Interviewer: The target is hydroxymyristoyl-ACP dehydratase from Enterobacterales.

Its sequence is: MLPVELNAQQQGATLTLRLHAAADLFWFRGHFPTLPILPGVAQLDWALHYGLSRLAIGKHFSSIENIKFQQPVPPDAELELQLNWQEEKSLLMFSFSLIRGDSAEMASSGKIRLC

The starting minibinder is: MKTYYEFGTPKGLIIPLTEKEFERAKKRLSKKYKVVKFEFGDNITEYAFFNSENRIVHFLAKTIQ

A model of the two together, with the target as the first chain:
Amino acid sequence: MLPVELNAQQQGATLTLRLHAAADLFWFRGHFPTLPILPGVAQLDWALHYGLSRLAIGKHFSSIENIKFQQPVPPDAELELQLNWQEEKSLLMFSFSLIRGDSAEMASSGKIRLC
Amino acid sequence: MKTYYEFGTPKGLIIPLTEKEFERAKKRLSKKYKVVKFEFGDNITEYAFFNSENRIVHFLAKTIQ
């Protein structure tokens, strides 16, 4: 259900993960068999998993304030997940970027309110 | 142009639905769970349903190809 974690670096309230969205994840199997993509629900699930377990410990999901999707995430994609916990605002910020060689292109971003 | 409807869980269940089944499930689940809607342009709409423990327990997806 989770991606393969390739690397993780945390500096204060910012966590940066390098992830591999393995093509055999069930998220890719029954979902649009002619054009498999990573669902938005999977991206939210991953952001919450890492954000709640590593940054905003003891907090709970409240609501989504904003989510934007710029491009689909294909099977076997290498991703950078950046998370920032703004405790004073109770906001967990996330972004997923597709890694292609030396470049990174944003795939999605959002703001999650915790309580 | 085809429209696909799906129900699933984050633990690995994915079931195709008819449009009528999708709309019924959306109504029922939205009354029981906190729901978050996601949109990918005009082609993909997803709904994530959270239990009282703040975990996603179900999702619905509508895709237009």
């Amino acid at each position: 259900m989770l991606p393969v974690e390739l690397n993780a670096q945390q500096q204060g309230a910012t966590l940066t993960l390098r992830l591999h969205a393995a093509a055999d994840l069930f998220w890719f199997r029954g979902h649009f068999p002619t054009l498999p993509i990573l669902p938005g629900v999977a991206q939210l699930d991953w952001a919450l998993h890492y954000g709640l377990s590593r940054l905003a410990i003891g907090k709970h999901f409240s609501s989504i304030e904003n989510i934007k999707f710029q491009q689909p995430v294909p099977p076997d994609a290498e991703l950078e997940l950046q998370l920032n916990w703004q405790e004073e605002k109770s906001l967990l910020m996330f972004s997923f970027s597709l890694i292609r060689g030396d470049s990174a292109e944003m795939a999605s971003s959002g703001k999650i309110r915790l309580c | 142009m085809k429209t696909y409807y799906e129900f699933g869980t984050p633990k690995g269940l994915i079931i195709p639905l008819t449009e009528k089944e999708f709309e019924r499930a959306k109504k029922r689940l939205s009354k029981k769970y906190k729901v978050v809607k996601f949109e990918f342009g005009d082609n993909i709409t997803e709904y994530a349903f959270f239990n009282s423990e703040n975990r996603i327990v179900h999702f619905l997806a509508k895709t237009i190809q």

Designer: All structures and effects of sequence changes here are computed predictions, not measurements.

Interviewer: What does the first candidate, V36F, do?

Designer: Predicted binding is essentially unchanged. Valine at this position in the binder's third strand rests against target Ile64, and phenylalanine does the same. The larger ring gains no new partner, while contacts elsewhere with target Gly30, Val41 and Ile67 drop away. The starting design remains the reference.

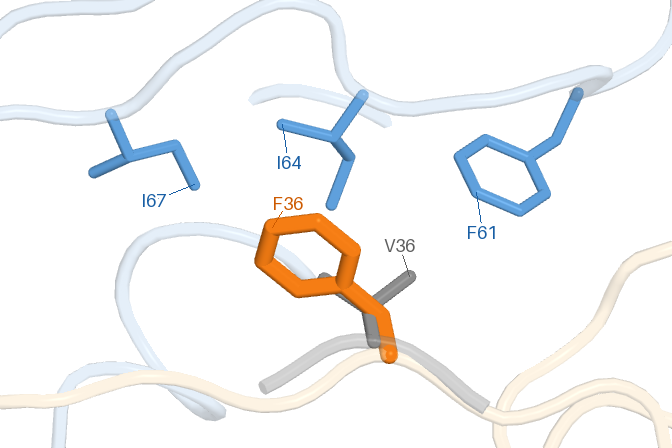
V36F near target Phe61, Ile64 and Ile67, with the old side chain gray, the new one orange and target residues blue. Only one of the repeated predictions is pictured each time, with dashes for its possible hydrogen bonds; the text follows the consensus of the predictions, so the two can differ.

Interviewer: And F38L, on the same strand?

Designer: It greatly improves predicted binding and becomes the reference. The phenylalanine lies against target Gly40, Val41, Leu44, Ile67 and Phe69. Leucine keeps all but Leu44. Meanwhile, binder Glu46 gains packing against target Val41, and binder Phe50 loses target Leu44. A smaller hydrophobic side chain may let the binder settle more comfortably into this patch.

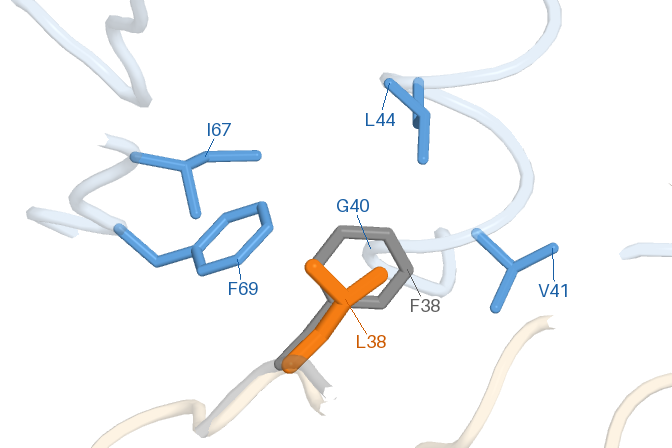
F38L among target Gly40, Val41, Leu44, Ile67 and Phe69.

Interviewer: What happens with A48F?

Designer: Predicted binding is sharply reduced. The alanine, in the binder's fourth strand, touches target Val41. With phenylalanine there is no reliable placement of the binder, so I can only infer that a ring is too bulky for the space a methyl group occupies.

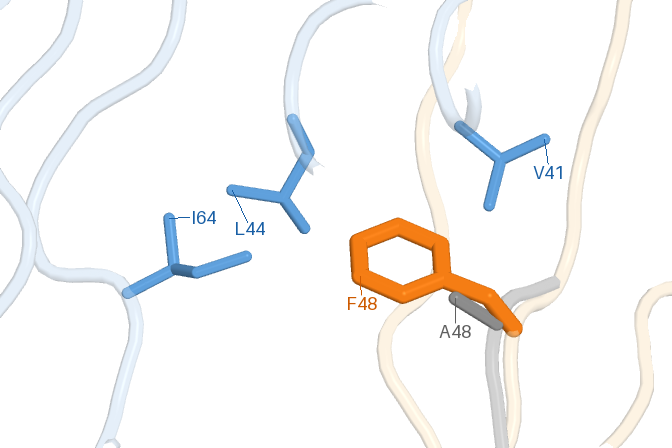
A48F with target Val41, Leu44 and Ile64.

Interviewer: How about E46T?

Designer: There is a large reduction in predicted binding. Binder Glu46, also in the fourth strand, lies against target Pro39 and Val41 and hydrogen-bonds to the backbone of Gly40 and Val41. They begin a helix, where exposed amide groups typically welcome a carboxylate. Threonine is shorter and neutral, so it probably cannot substitute, and the modelled complex becomes uncertain.

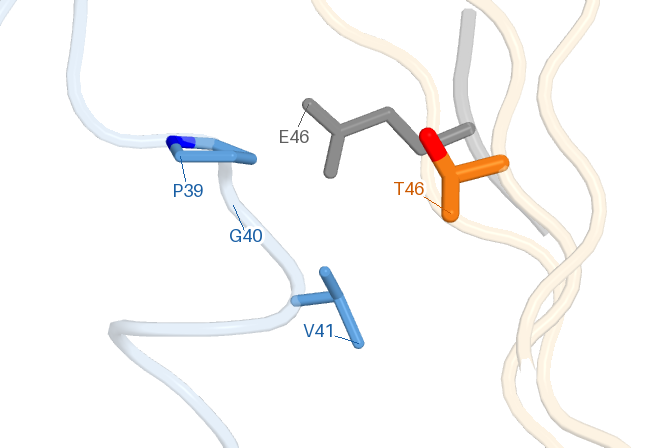
E46T beside target Pro39, Gly40 and Val41.

Interviewer: What does the charge reversal E6R do?

Designer: It leaves predicted binding about the same and is not kept. In the binder's first strand, glutamate hydrogen-bonds to target His31, whereas arginine bonds to the backbone of target Gly30. Losing contacts elsewhere with target Gly30 and Ile37 has no evident net cost.

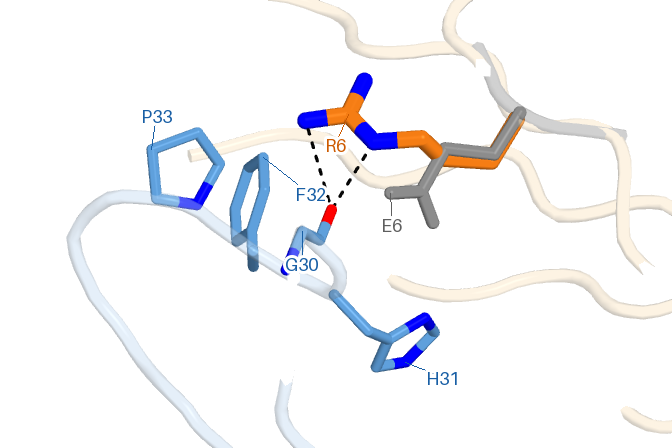
E6R by the target loop from Gly30 to Pro33.

Interviewer: And E46V?

Designer: Predicted binding is greatly reduced, and the binder has no dependable position on the target. Valine generally suits a strand, but its side chain cannot make glutamate's hydrogen bonds to the target backbone, which again suggests that those bonds matter.

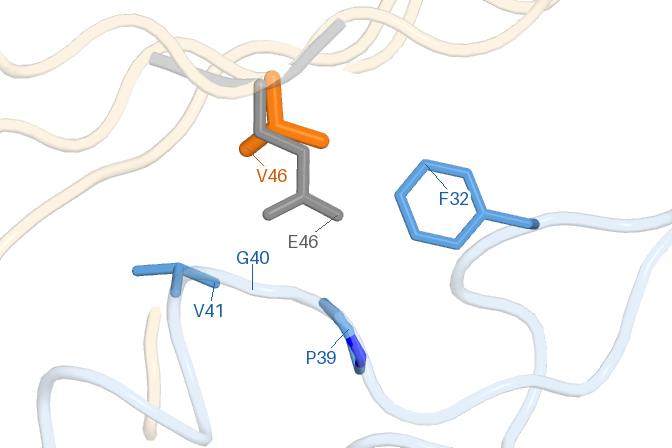
E46V with target Phe32, Pro39, Gly40 and Val41.

Interviewer: How does L38M compare with the reference?

Designer: It reduces predicted binding, so leucine stays. Methionine meets the same target residues, Gly40, Val41, Ile67 and Phe69, while binder Phe40 trades target Gln71 and Pro72 for Gly40. The contacts offer no clear explanation. Perhaps compact, branched leucine fits better than either a flexible chain or an aromatic ring.

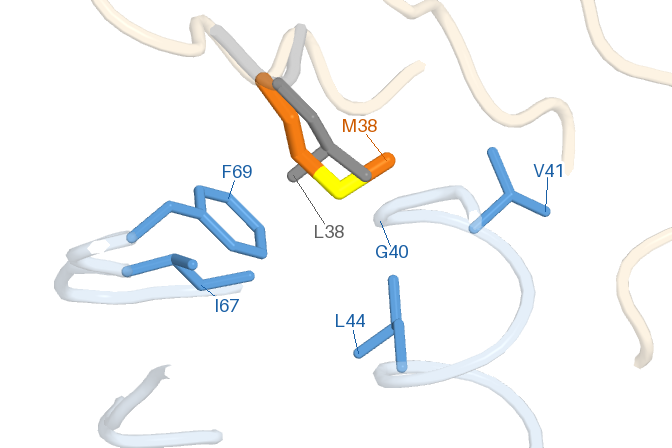
L38M among target Gly40, Val41, Leu44, Ile67 and Phe69.

Interviewer: What about F40L, further along the third strand?

Designer: Predicted binding is improved, and this candidate becomes the reference, carrying F38L+F40L. Phenylalanine reaches target Phe69, Gln71 and Pro72, while leucine keeps Phe69 and exchanges the other two for Gly40. The smaller side chain may sit more easily beside the start of the target helix. A backbone hydrogen bond also appears between binder Pro10 and target Met1.

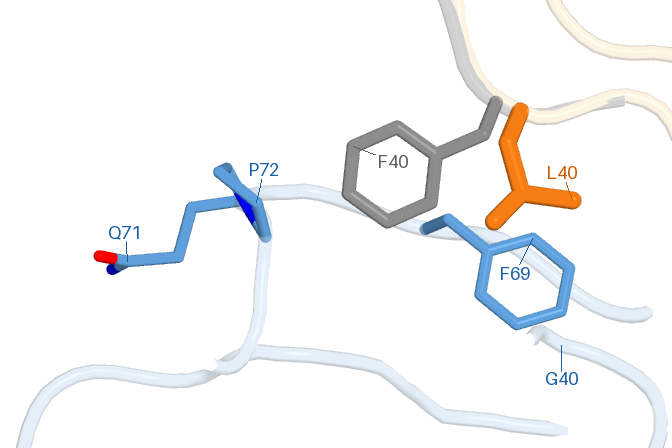
F40L near target Gly40, Phe69, Gln71 and Pro72.

Interviewer: What comes of I44L?

Designer: Reduced predicted binding. In the binder's fourth strand, isoleucine contacts target Ile37, but leucine contacts target His31 instead. The two side chains are the same size, so the position of the branch probably matters, here costing a hydrophobic partner.

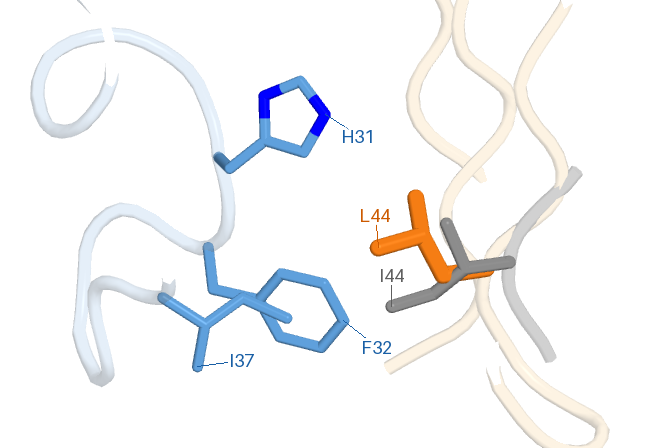
I44L beside target His31, Phe32 and Ile37.

Interviewer: And F50L, on that same strand?

Designer: This change also reduces predicted binding. The binder's phenylalanine spans target Leu48 and Phe61, while leucine reaches only Phe61. A new hydrogen bond from binder Glu6 to the backbone of target His31 does not make up the difference. This patch seems to need the broader ring.

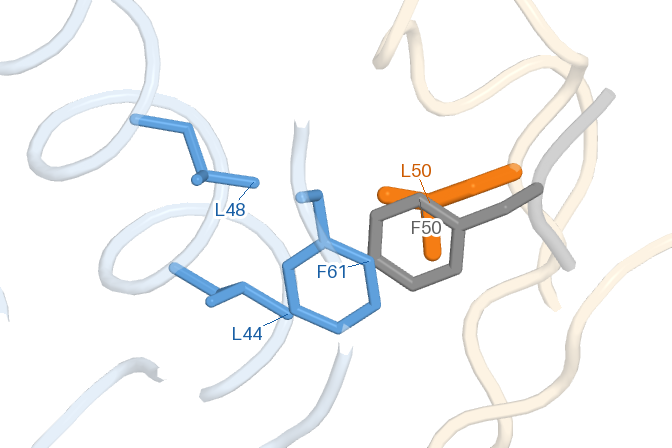
F50L with target Leu44, Leu48 and Phe61.

Interviewer: How does L13S fare?

Designer: Predicted binding hardly moves, and the reference stands. Both leucine and serine, in the binder's second strand, only graze target Phe26. The backbone bond between binder Pro10 and target Met1 disappears, suggesting that it contributes little.

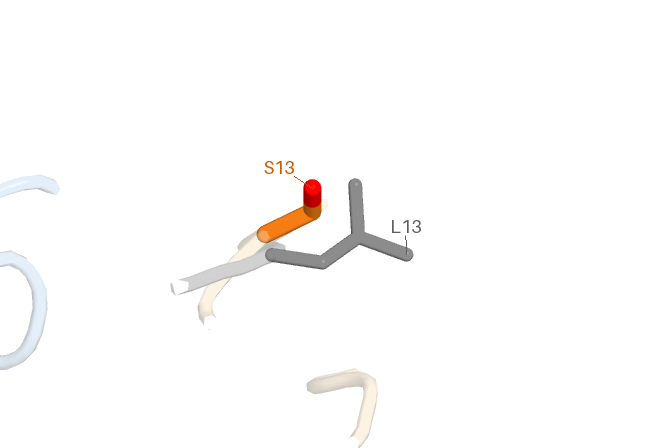
L13S, with no target residue close enough to be drawn.

Interviewer: What is the effect of I56V?

Designer: Predicted binding is reduced. From a binder loop, isoleucine touches Val41, Leu44 and Asp45 along the target helix. Valine, one carbon smaller, no longer reaches Leu44. Binder Phe50 picks up that residue amid other shifts in contacts, but apparently cannot replace the packing from the loop.

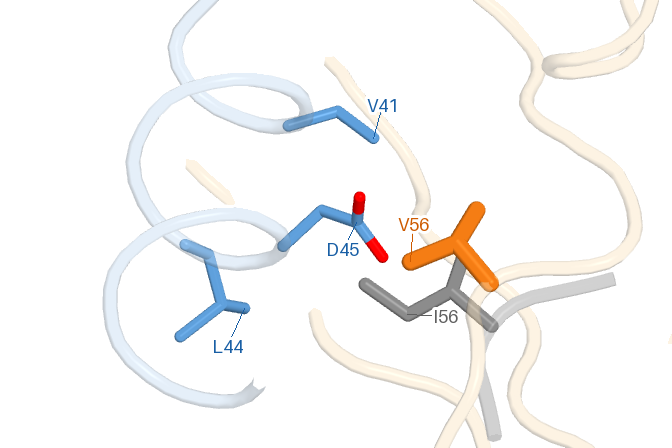
I56V against target Val41, Leu44 and Asp45.

Interviewer: What about E46I?

Designer: Predicted binding falls steeply, with no trustworthy arrangement of the complex. Isoleucine offers more hydrophobic surface than valine, but nothing to replace glutamate's bonds to target Gly40 and Val41. Like threonine and valine, it lacks the carboxylate and branches close to the backbone, and either feature could contribute.

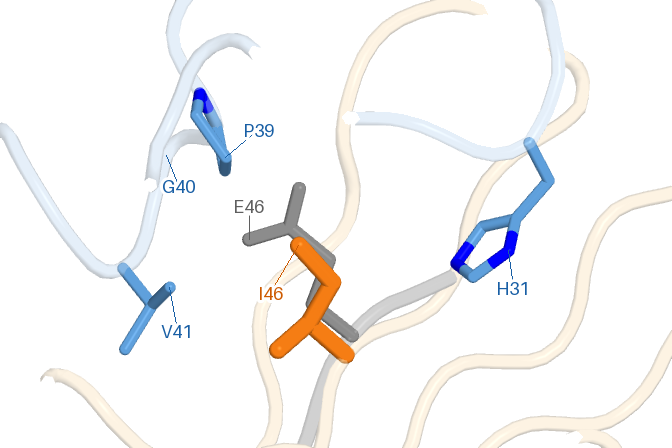
E46I near target His31, Pro39, Gly40 and Val41.

Interviewer: And P10M?

Designer: Predicted binding is greatly improved, so P10M joins the two leucines in the reference. Proline, in a binder loop, rests on target Trp27 and makes the backbone bond to target Met1. Methionine gives up that bond, keeps Trp27 and extends to target Val41 and Asp45. Its long, flexible side chain plausibly fills space between two helical segments of the target that proline leaves open.

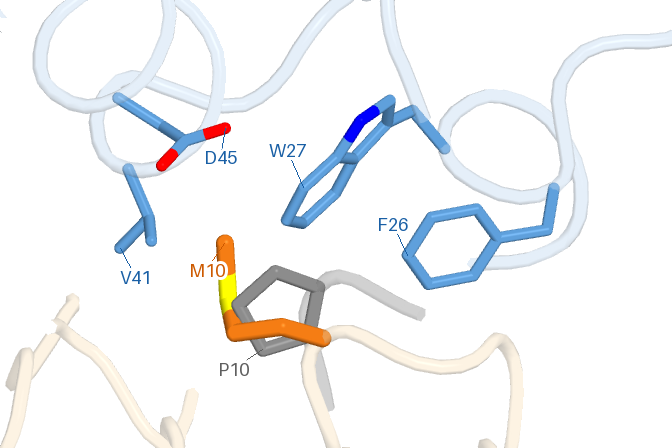
P10M among target Phe26, Trp27, Val41 and Asp45.

Interviewer: What does L40Q do?

Designer: It makes no real difference to predicted binding, so leucine is retained. Glutamine keeps target Phe69 and swaps the contact with target Gly40 for a hydrogen bond to the backbone of target Leu38. The binder's own Leu38 loses touch with target Phe69. The polar gain may offset the lost packing.

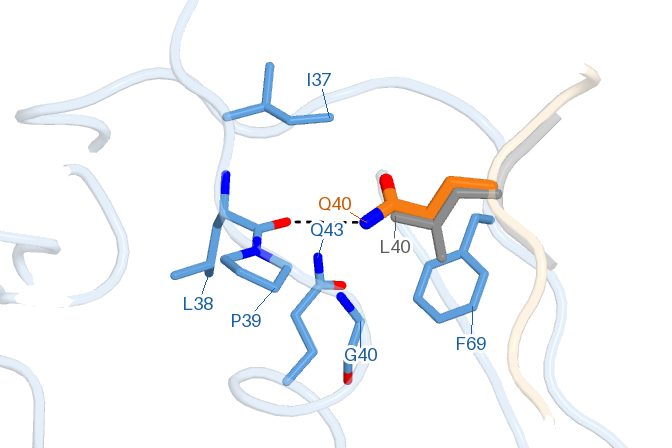
L40Q with target Leu38, Gly40, Phe69 and their neighbors.

Interviewer: How does E6R behave on this reference?

Designer: Predicted binding is again about unchanged, and glutamate stays. This time arginine gives up the hydrogen bond to target His31 without finding any lasting partner, so that bond looks dispensable.

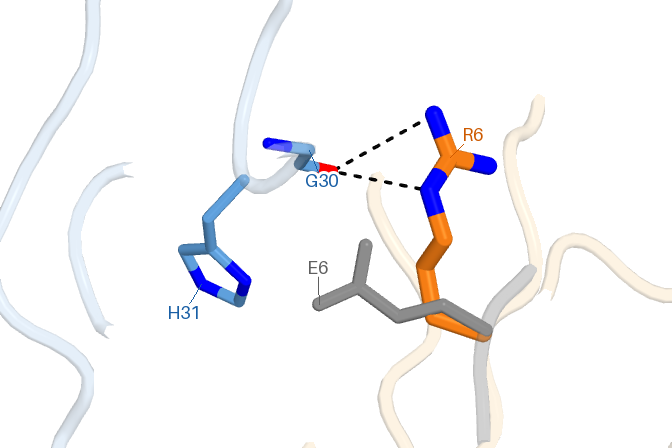
E6R near target Gly30 and His31.

Interviewer: What happens with A61Q, in the fifth strand?

Designer: The candidate is level with the reference in predicted binding and is not carried forward. Alanine just brushes target His31, and glutamine only skims target Phe32 and Pro39. Other binder residues add contacts with target His31 and Phe26, without evident benefit.

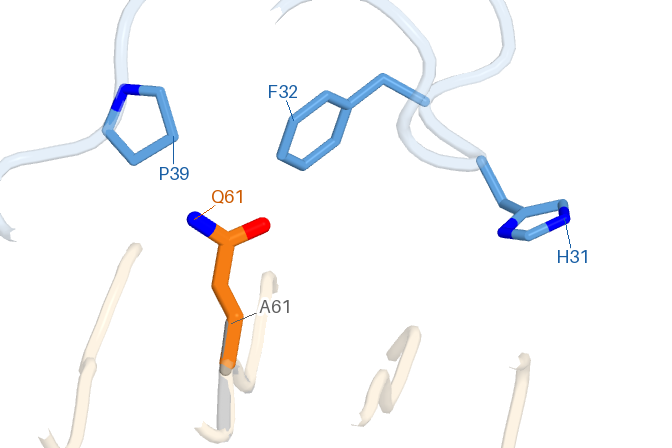
A61Q beside target His31, Phe32 and Pro39.

Interviewer: And N54G?

Designer: Predicted binding holds roughly steady, leaving the reference as it is. The asparagine, in a binder loop, leans on target His60, while glycine has only a glancing contact with target Phe61. This side chain appears to add little.

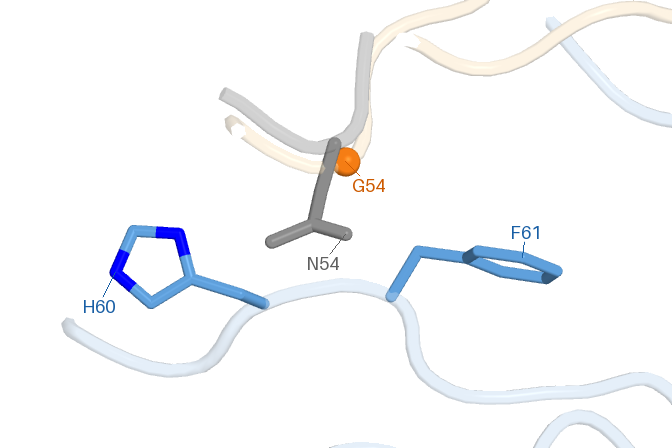
N54G by target His60 and Phe61.

Interviewer: What about I56H?

Designer: It strongly reduces predicted binding. Of isoleucine's target partners, Val41, Leu44 and Asp45, histidine keeps only Val41. Binder Met10 and Ala48 also lose their contacts with that valine. A flat, polar ring probably fits poorly here and disturbs the surrounding packing.

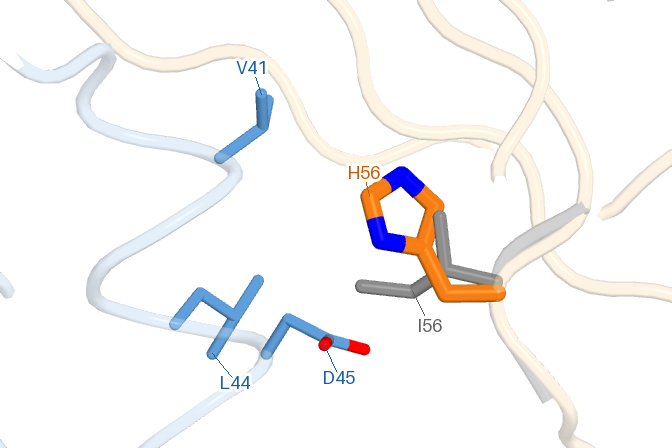
I56H against target Val41, Leu44 and Asp45.

Interviewer: Which candidate is best overall?

Designer: The one carrying P10M+F38L+F40L. Its predicted binding is greatly improved over the start, and its interface is modelled with confidence.

Its sequence is: MKTYYEFGTMKGLIIPLTEKEFERAKKRLSKKYKVVKLELGDNITEYAFFNSENRIVHFLAKTIQ

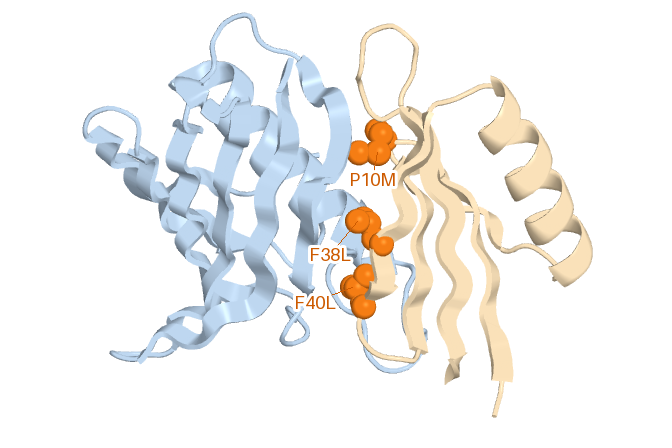
The whole final complex, with the target pale blue, the binder pale orange and the side chains changed by P10M+F38L+F40L as orange spheres.

Interviewer: So what does this target want from a binder?

Designer: The predictions favor a polar anchor surrounded by closely fitted hydrophobic side chains. The anchor is binder Glu46, bonded to the backbone of target Gly40 and Val41. Around it, they favor binder Met10 reaching from target Trp27 to Val41 and Asp45, binder Ile56 along that same helix, and binder Ile44 against target Ile37.

Size has to be judged site by site. On the binder, position 38 does best with leucine, position 40 prefers leucine or glutamine to phenylalanine, and position 48 appears to need something as small as alanine. Position 50, by contrast, does better with phenylalanine, which spans target Leu48 and Phe61.

Above all, the predictions argue against replacing binder Glu46 with threonine, valine or isoleucine, and against phenylalanine at 48 or histidine at 56. Trimming binder Phe50 or Ile56, or reshaping Leu38 or Ile44, carries a smaller but clear predicted cost. Binder positions 6, 13, 36, 54 and 61 tolerate the changes tried, but gain nothing from them.